Nanobody mutations at a methionine patch of tRNA adenosine deaminase

A methionine lies in a helix of the tRNA adenosine deaminase from Actinomycetes, its nonpolar side chain flanked in sequence by two glutamates. That helix and the neighboring loops, which also mix hydrophobic and acidic residues, formed the site for a designed nanobody (VHH). Every structure here was modelled, and each effect on binding came from a calculation on the interface, with no experiment behind it.

Target sequence: MTVLDHGDDDSGDFAAIAYREEEYWDVDLLPVTLTHDLKGLIHALRQQPSISGSLGLVSVGDDFFIIVRVYGEDVSLFLSDVTASVDWQVARDVLDYLDIDQPDDDDLDQVLPAGDLSIVADLGLDEMELGALAGDLDLYPDEVLASVSERLGFAQSFQRVLDGMG

Starting nanobody: EVQLVESGGGLVQPGGSLTLSCAASGFSVRTADSAWYRQAPGKKRELVAGINRYGIIKYADSVKGRFTISRDNAKNSVYLQMNSLRAEDTAVYYCAALEFLGNGLITRIYWGQGTLVTVSS

This is the structural model for those sequences.
Amino acid sequence: MTVLDHGDDDSGDFAAIAYREEEYWDVDLLPVTLTHDLKGLIHALRQQPSISGSLGLVSVGDDFFIIVRVYGEDVSLFLSDVTASVDWQVARDVLDYLDIDQPDDDDLDQVLPAGDLSIVADLGLDEMELGALAGDLDLYPDEVLASVSERLGFAQSFQRVLDGMG
Amino acid sequence: EVQLVESGGGLVQPGGSLTLSCAASGFSVRTADSAWYRQAPGKKRELVAGINRYGIIKYADSVKGRFTISRDNAKNSVYLQMNSLRAEDTAVYYCAALEFLGNGLITRIYWGQGTLVTVSS
Repeated sequence: MTVLDHGDDDSGDFAAIAYREEEYWDVDLLPVTLTHDLKGLIHALRQQPSISGSLGLVSVGDDFFIIVRVYGEDVSLFLSDVTASVDWQVARDVLDYLDIDQPDDDDLDQVLPAGDLSIVADLGLDEMELGALAGDLDLYPDEVLASVSERLGFAQSFQRVLDGMG
Repeated sequence: EVQLVESGGGLVQPGGSLTLSCAASGFSVRTADSAWYRQAPGKKRELVAGINRYGIIKYADSVKGRFTISRDNAKNSVYLQMNSLRAEDTAVYYCAALEFLGNGLITRIYWGQGTLVTVSS
């Protein structure tokens, strides 16, 4: 599938699915429209069987990332920065899904992750490290997701997919 | 104002020991997840040891058996006892903490300034 170039703001946004049937990971791009459609993303992940659940990896601009994990009826979500909910409906949808009120004004001048910090702990990246990556202001969202892919064992497939975006 | 202040770094010979301290202010370490990270020149920052708010401890494989993380709630501090130090332990060591908000689903992340540990003859 050819990834269309929509300009600077759109060229960095992506949604990808990672899934595993045995010990081998597969990674595919999802339609970029799923970077703005949480329900659609969950639905797409649910259609892909995976031994330990399928992973949705969303990167939006230089602003935030989302990790989604779907295993049967179980859905886990991680949002890197709750302040993204100010400008981005998909981030607000994550908070609504988690039944989380927005933080107060004192919290909005700081990166605040929300959701399941242990979302991939059984796959090799524990809650301490995911929290630290999400709070590392020197890393862009796609760089964090690349680090996640390295720790979980699909860095090459992830990079090949991103290289194909063009 | 929230702060994490590391201390205790320095120059040490191989086989030696150091204790790093991380003094927290503006939040309680008792109800936070705390960790030590390190970054050597030319390498990615890596987790060394963590202690979560329930007291569960984890170590990087490279330091198991040599390093011990601990927390002192009365002093609001976290420590890293480093024994049997090796040249490859040379790095800047950072204290990090996760404070939990809103029923534990929102976190606030803090980092210290770092303290240099050099292991060399």

Residues are numbered sequentially along each chain, without an antibody scheme. In the starting model, the nanobody's CDR3 made backbone hydrogen bonds with the target's Pro113 and Gly115, while its framework met the target's Glu129, Ala132 and Glu150. Each mutant was compared with the parent sequence, meaning the best design up to that point, and its mutations were carried forward only where stated.

The first mutant combined D33V in CDR1 with L101Y and R108D in CDR3. Asp33 had sat near the like charge of the target's Glu127, and Leu101 had no consistent contact. Arg108 had formed a salt bridge with the target's Asp107, hydrogen-bonded to Gln110 and rested against Leu112. The predicted effect was negative, and the mutant could not be placed reliably. An aspartate facing the target's Asp107 may have been repelled, although the three mutations were not separated.

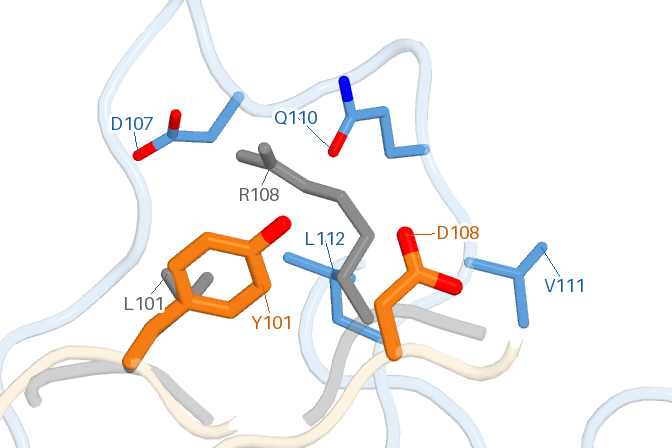
R108D and L101Y are shown with old side chains in gray, new ones in orange, and target residues Asp107, Gln110, Val111 and Leu112 in blue. In every panel, a dashed line is a polar contact in that particular model; the description keeps to bonds found in a majority of the models.

R108W changed only that arginine, the partner of the target's Asp107, Gln110 and Leu112. It was predicted to impair binding. No dependable pose emerged, but a rigid indole was probably a poor substitute for a flexible chain whose polar tip could reach polar neighbors.

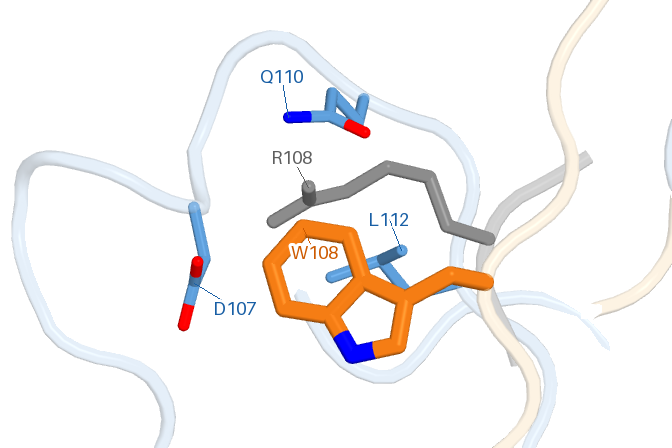
R108W is shown beside target residues Asp107, Gln110 and Leu112.

S34T, L98D and R108L came together next. Besides the arginine, these replaced CDR1's Ser34, which grazed the target's Met128, and CDR3's Leu98, which lay against Leu117 and Met128. The result was a large predicted loss, with no trustworthy model of the complex. Burying a carboxylate against those nonpolar side chains would be costly, making L98D a plausible but unproven contributor.

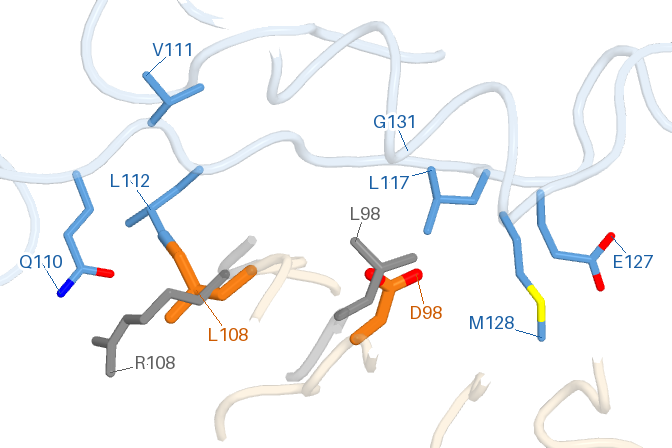
R108L and L98D appear with target residues including Gln110, Leu112, Leu117 and Met128.

T107W replaced a CDR3 threonine that touched the target's Leu117 and paired through its backbone with Pro113. Predicted binding was essentially unchanged, and the parent sequence stayed. The tryptophan kept the backbone bond and spread over the target's Phe78 and the stretch from Pro113 to Leu117, while the nanobody's Leu47 gained contact with Glu129. The contacts did not explain why this wider coverage brought no benefit.

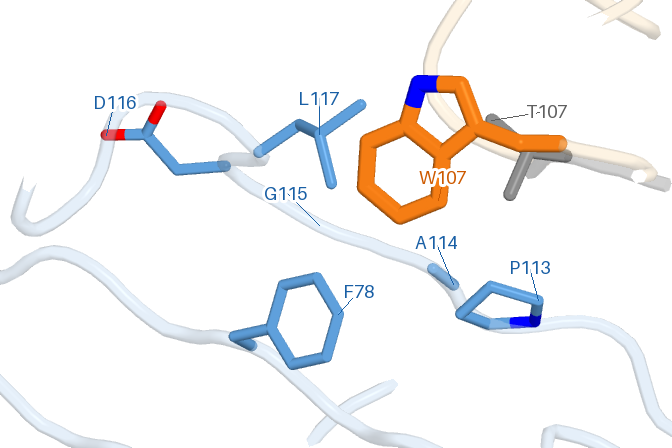
T107W is drawn with the target's Phe78 and Pro113 through Leu117.

Another mutant carried L105I, T107N and Y110E, all in CDR3. Leu105 had leaned on the target's Ile100 and made a backbone bond with Gly115, Thr107 had met Pro113 and Leu117, and Tyr110 had no lasting partner. The calculation strongly disfavored the set and left its placement uncertain. Altering both residues that paired with the target's backbone may have unsettled that pairing, though the added negative charge could also have mattered.

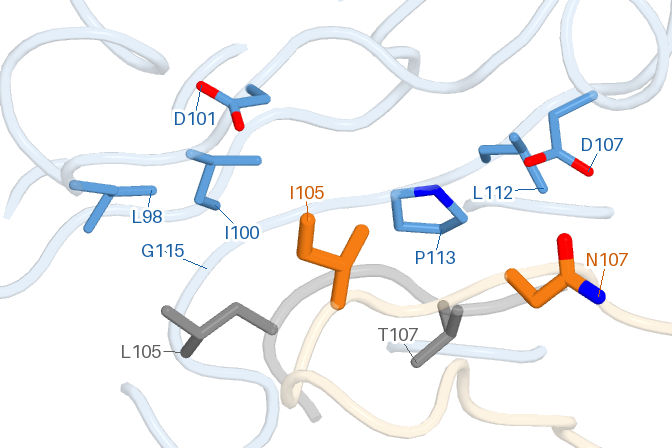
L105I and T107N are overlaid on the parent's pose, near target residues Ile100, Leu112, Pro113 and Gly115.

K58H and I109G replaced a CDR2 lysine salt-bridged to the target's Asp126 and a CDR3 isoleucine resting on Gly131. This pair was expected to reduce affinity. The model gave no firm arrangement, and either mutation could have been responsible: histidine is mostly uncharged at neutral pH, and glycine has no side chain to cover the helix.

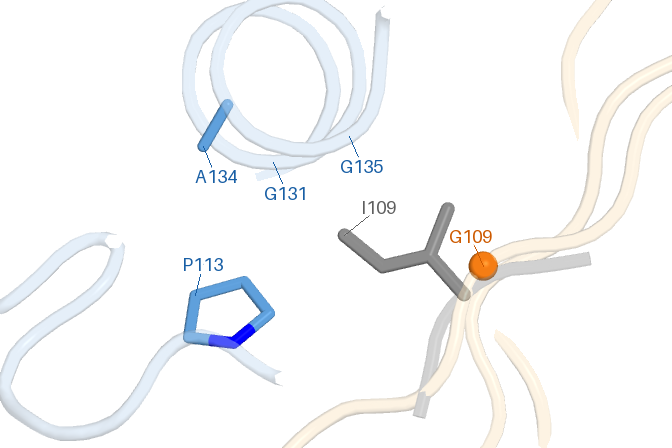
I109G is shown with target residues Pro113, Gly131, Ala134 and Gly135.

L105D exchanged the leucine beside the target's Ile100 and Gly115 for aspartate. A predicted loss followed, without a reliable pose. The two side chains branch alike, so the likely problem was a charge where the target offered a hydrophobic surface.

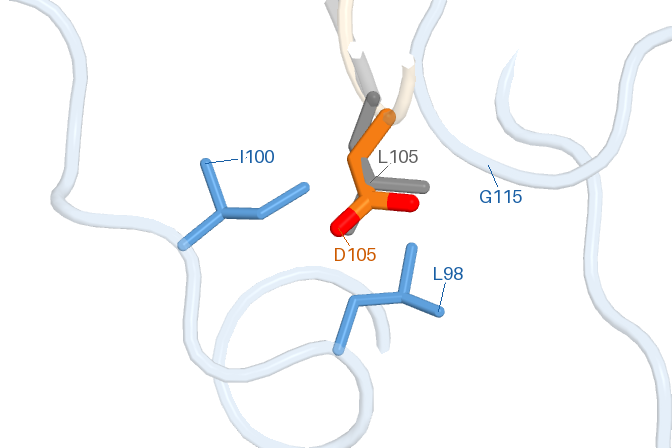
L105D appears next to the target's Leu98, Ile100 and Gly115.

T107S and R108Q altered adjacent CDR3 residues, the threonine at the target's Pro113 and Leu117 and the arginine at Asp107, Gln110 and Leu112. The pair was favored by the calculation and became the parent sequence. Ser107 retained the backbone bond but no longer reached Leu117, and Gln108 kept the Gln110 and Leu112 contacts without the salt bridge. That bridge was evidently dispensable here, and a flexible polar side chain may have been enough at position 108. Neither mutation could be credited alone, and the contacts did not account for the gain.

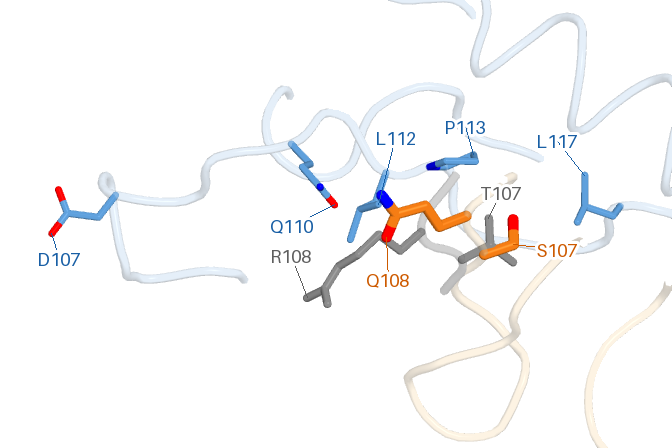
R108Q and T107S are drawn with target residues Asp107, Gln110, Leu112, Pro113 and Leu117.

A35V, L105Y and I109M were then combined. In the new parent, CDR1's Ala35 touched the target's Met128, Leu105 still met Ile100 and Gly115, and Ile109 lay on Met128 and Ala132. The predicted effect was strongly negative, and the complex was poorly defined. Crowding around Met128 or Ile100 was a possible cause, but no single mutation could be blamed.

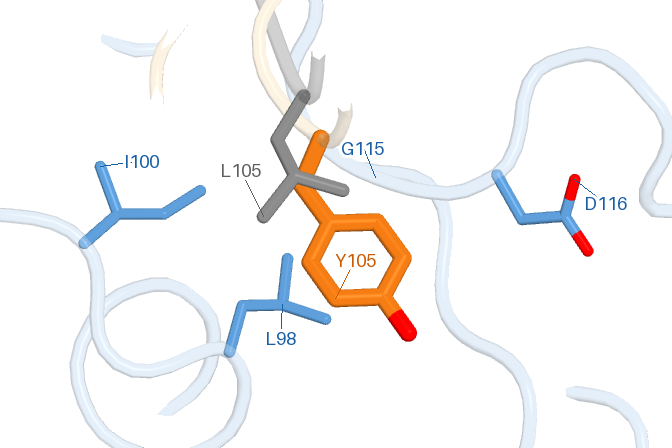
L105Y is shown among the target's Leu98, Ile100, Gly115 and Asp116.

S107G removed the side chain of the serine whose backbone bonded to the target's Pro113. It was predicted to impair binding severely. No convincing pose remained. Glycine can make the same backbone bond, so its extra flexibility may have left CDR3 less able to hold the required shape.

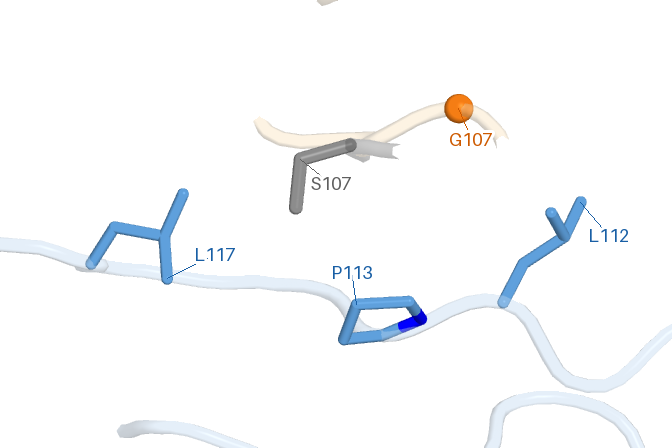
S107G appears with target residues Leu112, Pro113 and Leu117.

K58Y changed only the CDR2 lysine paired with the target's Asp126. The calculation returned a large predicted loss and could not settle on a binding geometry. Together with the earlier mutant containing K58H, this suggested that a positive charge was valuable opposite this acidic stretch.

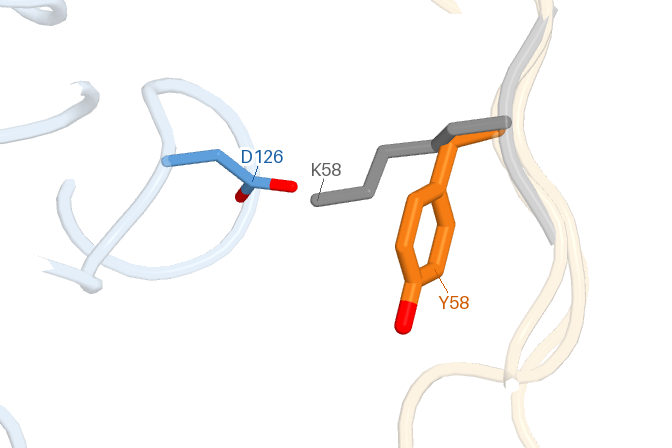
K58Y is superimposed on the parent's pose beside the target's Asp126.

I109F put an aromatic ring in place of the isoleucine on the target's Met128 and Ala132. It was expected to enhance affinity and joined the parent sequence. Phe109 preserved both contacts and also covered Gly131. Glycine and alanine leave a shallow, open face on a helix, which a broad ring probably filled better than a branched chain.

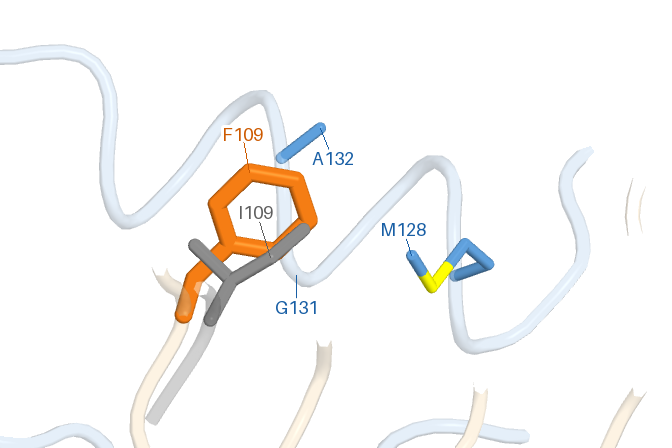
I109F is drawn against target residues Met128, Gly131 and Ala132.

S107A took the hydroxyl from the serine bonded through its backbone to the target's Pro113. The calculation disfavored it. Alanine kept that bond and touched the target's Leu117, while the nanobody's Phe100 lost its own contact with Leu117. A subtle rearrangement of CDR3 seemed likelier than a strict need for the hydroxyl, since tryptophan had been tolerated here in the starting design.

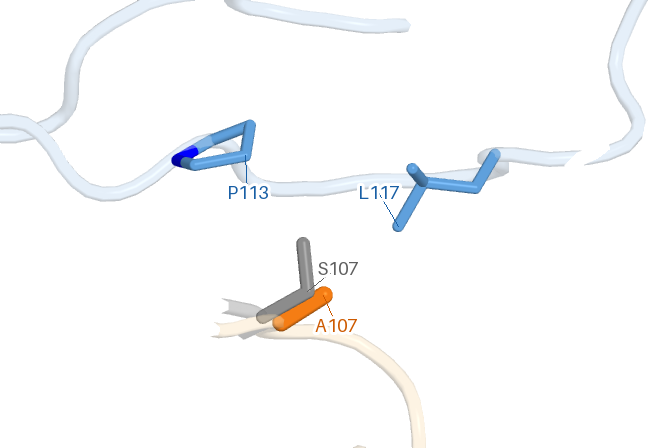
S107A is shown with the target's Pro113 and Leu117.

D33F, A97Y and F109K all faced the target's helix, where Asp33 sat near Glu127, CDR3's Ala97 brushed Met128, and Phe109 covered Met128, Gly131 and Ala132. This mutant was expected to reduce affinity sharply, and its position on the target was unresolved. Lysine on a nonpolar patch and new rings in limited space were both plausible causes, outweighing any relief of the repulsion at Glu127.

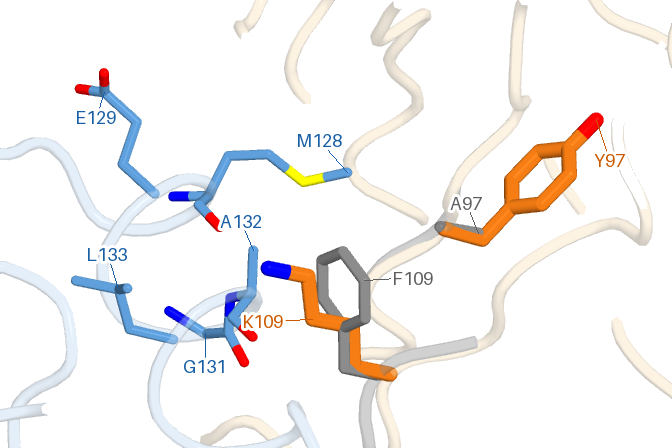
F109K and A97Y are laid onto the parent's pose, with the target's Met128, Glu129, Gly131, Ala132 and Leu133.

R30S, Y54D and I106W changed one residue in each CDR. Arg30 and Tyr54 had no persistent target contacts, whereas Ile106 lay against the target's Ile100, Leu112 and Ala114. The outcome was a predicted gain, and all three entered the parent sequence. Trp106 contacted the target's Pro113, Leu117 and Glu127 and hydrogen-bonded to the backbone of Gly115.

The backbone pairing also slid by one residue: the target's Pro113 now bonded to Trp106 instead of Ser107, and Gly115 to Gly104 instead of Leu105. The nanobody's Asp33 gained contact with Met128, and its Phe100 left Leu117. The indole may have helped by spanning the target's loop and helix, although its effect was not isolated from the other two mutations.

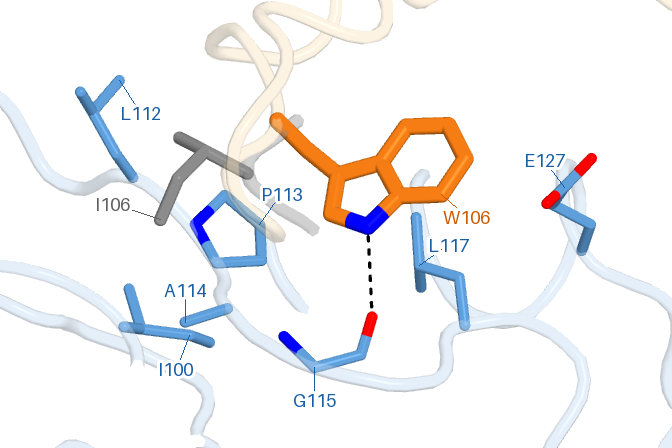
I106W appears with target residues including Ile100, Pro113, Gly115, Leu117 and Glu127.

L105V shortened the leucine that now rested on the target's Ile100 and Ala114. Its predicted effect was negative. Valine touched Leu112 instead, and the nanobody's Trp106 lost contact with Glu127. Leucine's reach and shape apparently mattered as well as its nonpolar character, consistent with the predicted losses of the other mutants altered at this position.

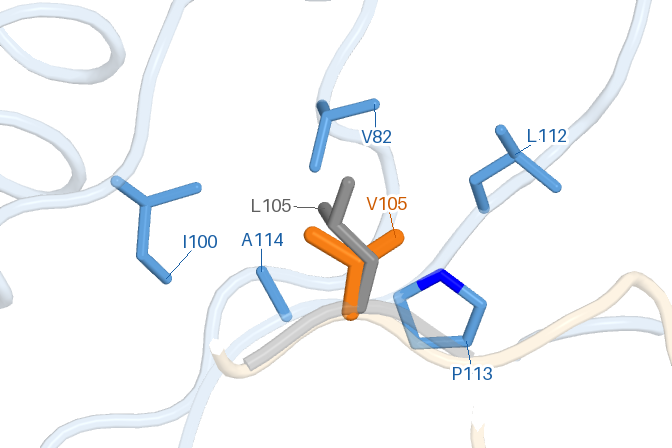
L105V is drawn with target residues Val82, Ile100, Leu112, Pro113 and Ala114.

S34R lengthened the CDR1 residue at the fringe of the target's Met128. The predicted effect was neutral, so the mutation was not kept. Arginine made the same marginal contact, suggesting that this side chain pointed away from the interface.

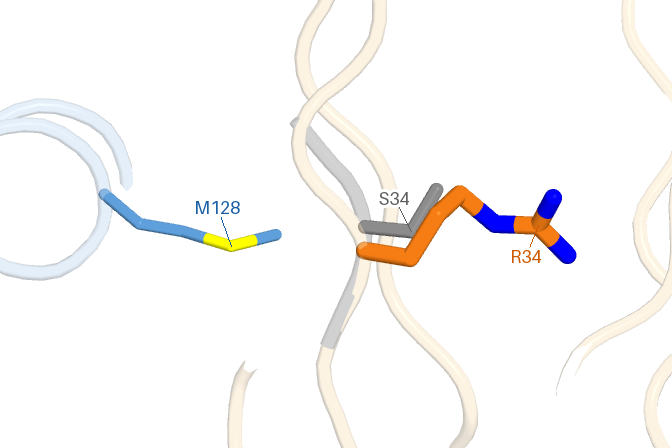
S34R is shown near the target's Met128.

S107L replaced a serine that, since the backbone shift, only skimmed the target's Leu112 and Pro113. It was heavily disfavored by the calculation, and no credible pose was found. Those light contacts did not explain so large an effect. The shifted loop may have lacked the room that once accommodated tryptophan here.

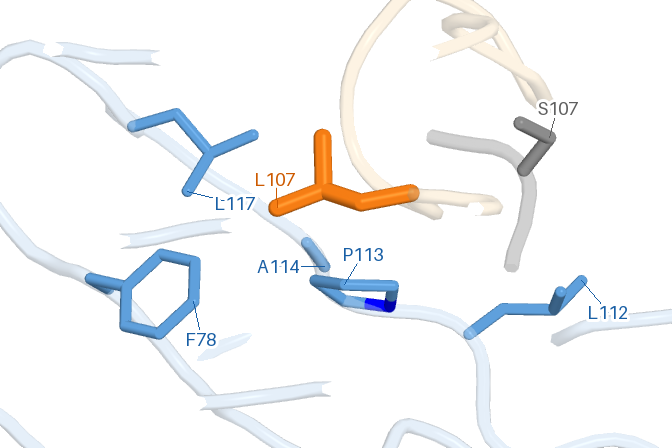
S107L is placed on the parent's pose among target residues Phe78, Leu112, Pro113, Ala114 and Leu117.

The best design overall carried R30S, Y54D, I106W, T107S, R108Q and I109F. It showed a large predicted gain over the starting nanobody, and its interface was modelled with moderate confidence.

Final nanobody: EVQLVESGGGLVQPGGSLTLSCAASGFSVSTADSAWYRQAPGKKRELVAGINRDGIIKYADSVKGRFTISRDNAKNSVYLQMNSLRAEDTAVYYCAALEFLGNGLWSQFYWGQGTLVTVSS

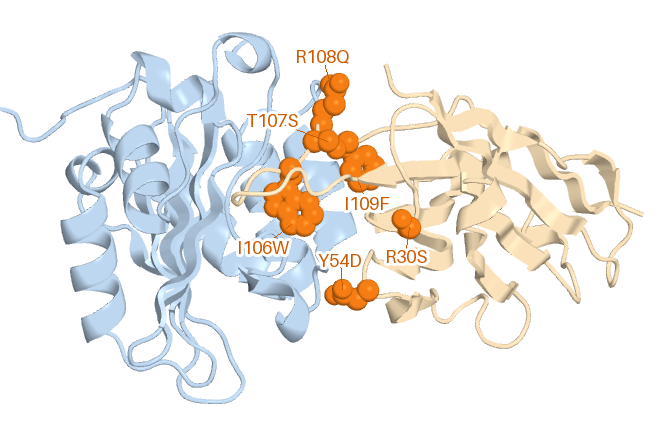
The whole final complex is shown with the target in pale blue, the nanobody in pale orange, and side chains that differ from the start as orange spheres.

The predictions favored a binder that paired its CDR3 backbone with the target's Pro113 and Gly115 and covered the surrounding nonpolar surface. In the best design, that meant leucine at 105 against the target's Ile100 and Ala114, leucine at 98 against Leu117, tryptophan at 106 between loop and helix, and phenylalanine at 109 over Met128, Gly131 and Ala132. A small serine suited position 107, and a flexible polar residue suited 108. Positive charges met the acidic residues around the methionine, with the nanobody's Lys58 bridging to Asp126 and Glu129, and its Arg53, which was never mutated, to Glu127.

The calculations argued against giving up the charge at 58, placing an acidic or shorter residue at 105, or using tryptophan at 108. They also disfavored exchanging Ser107 for glycine, alanine or leucine. Charged residues at 98 and 109 looked unsuitable too, though that evidence came only from combined mutations.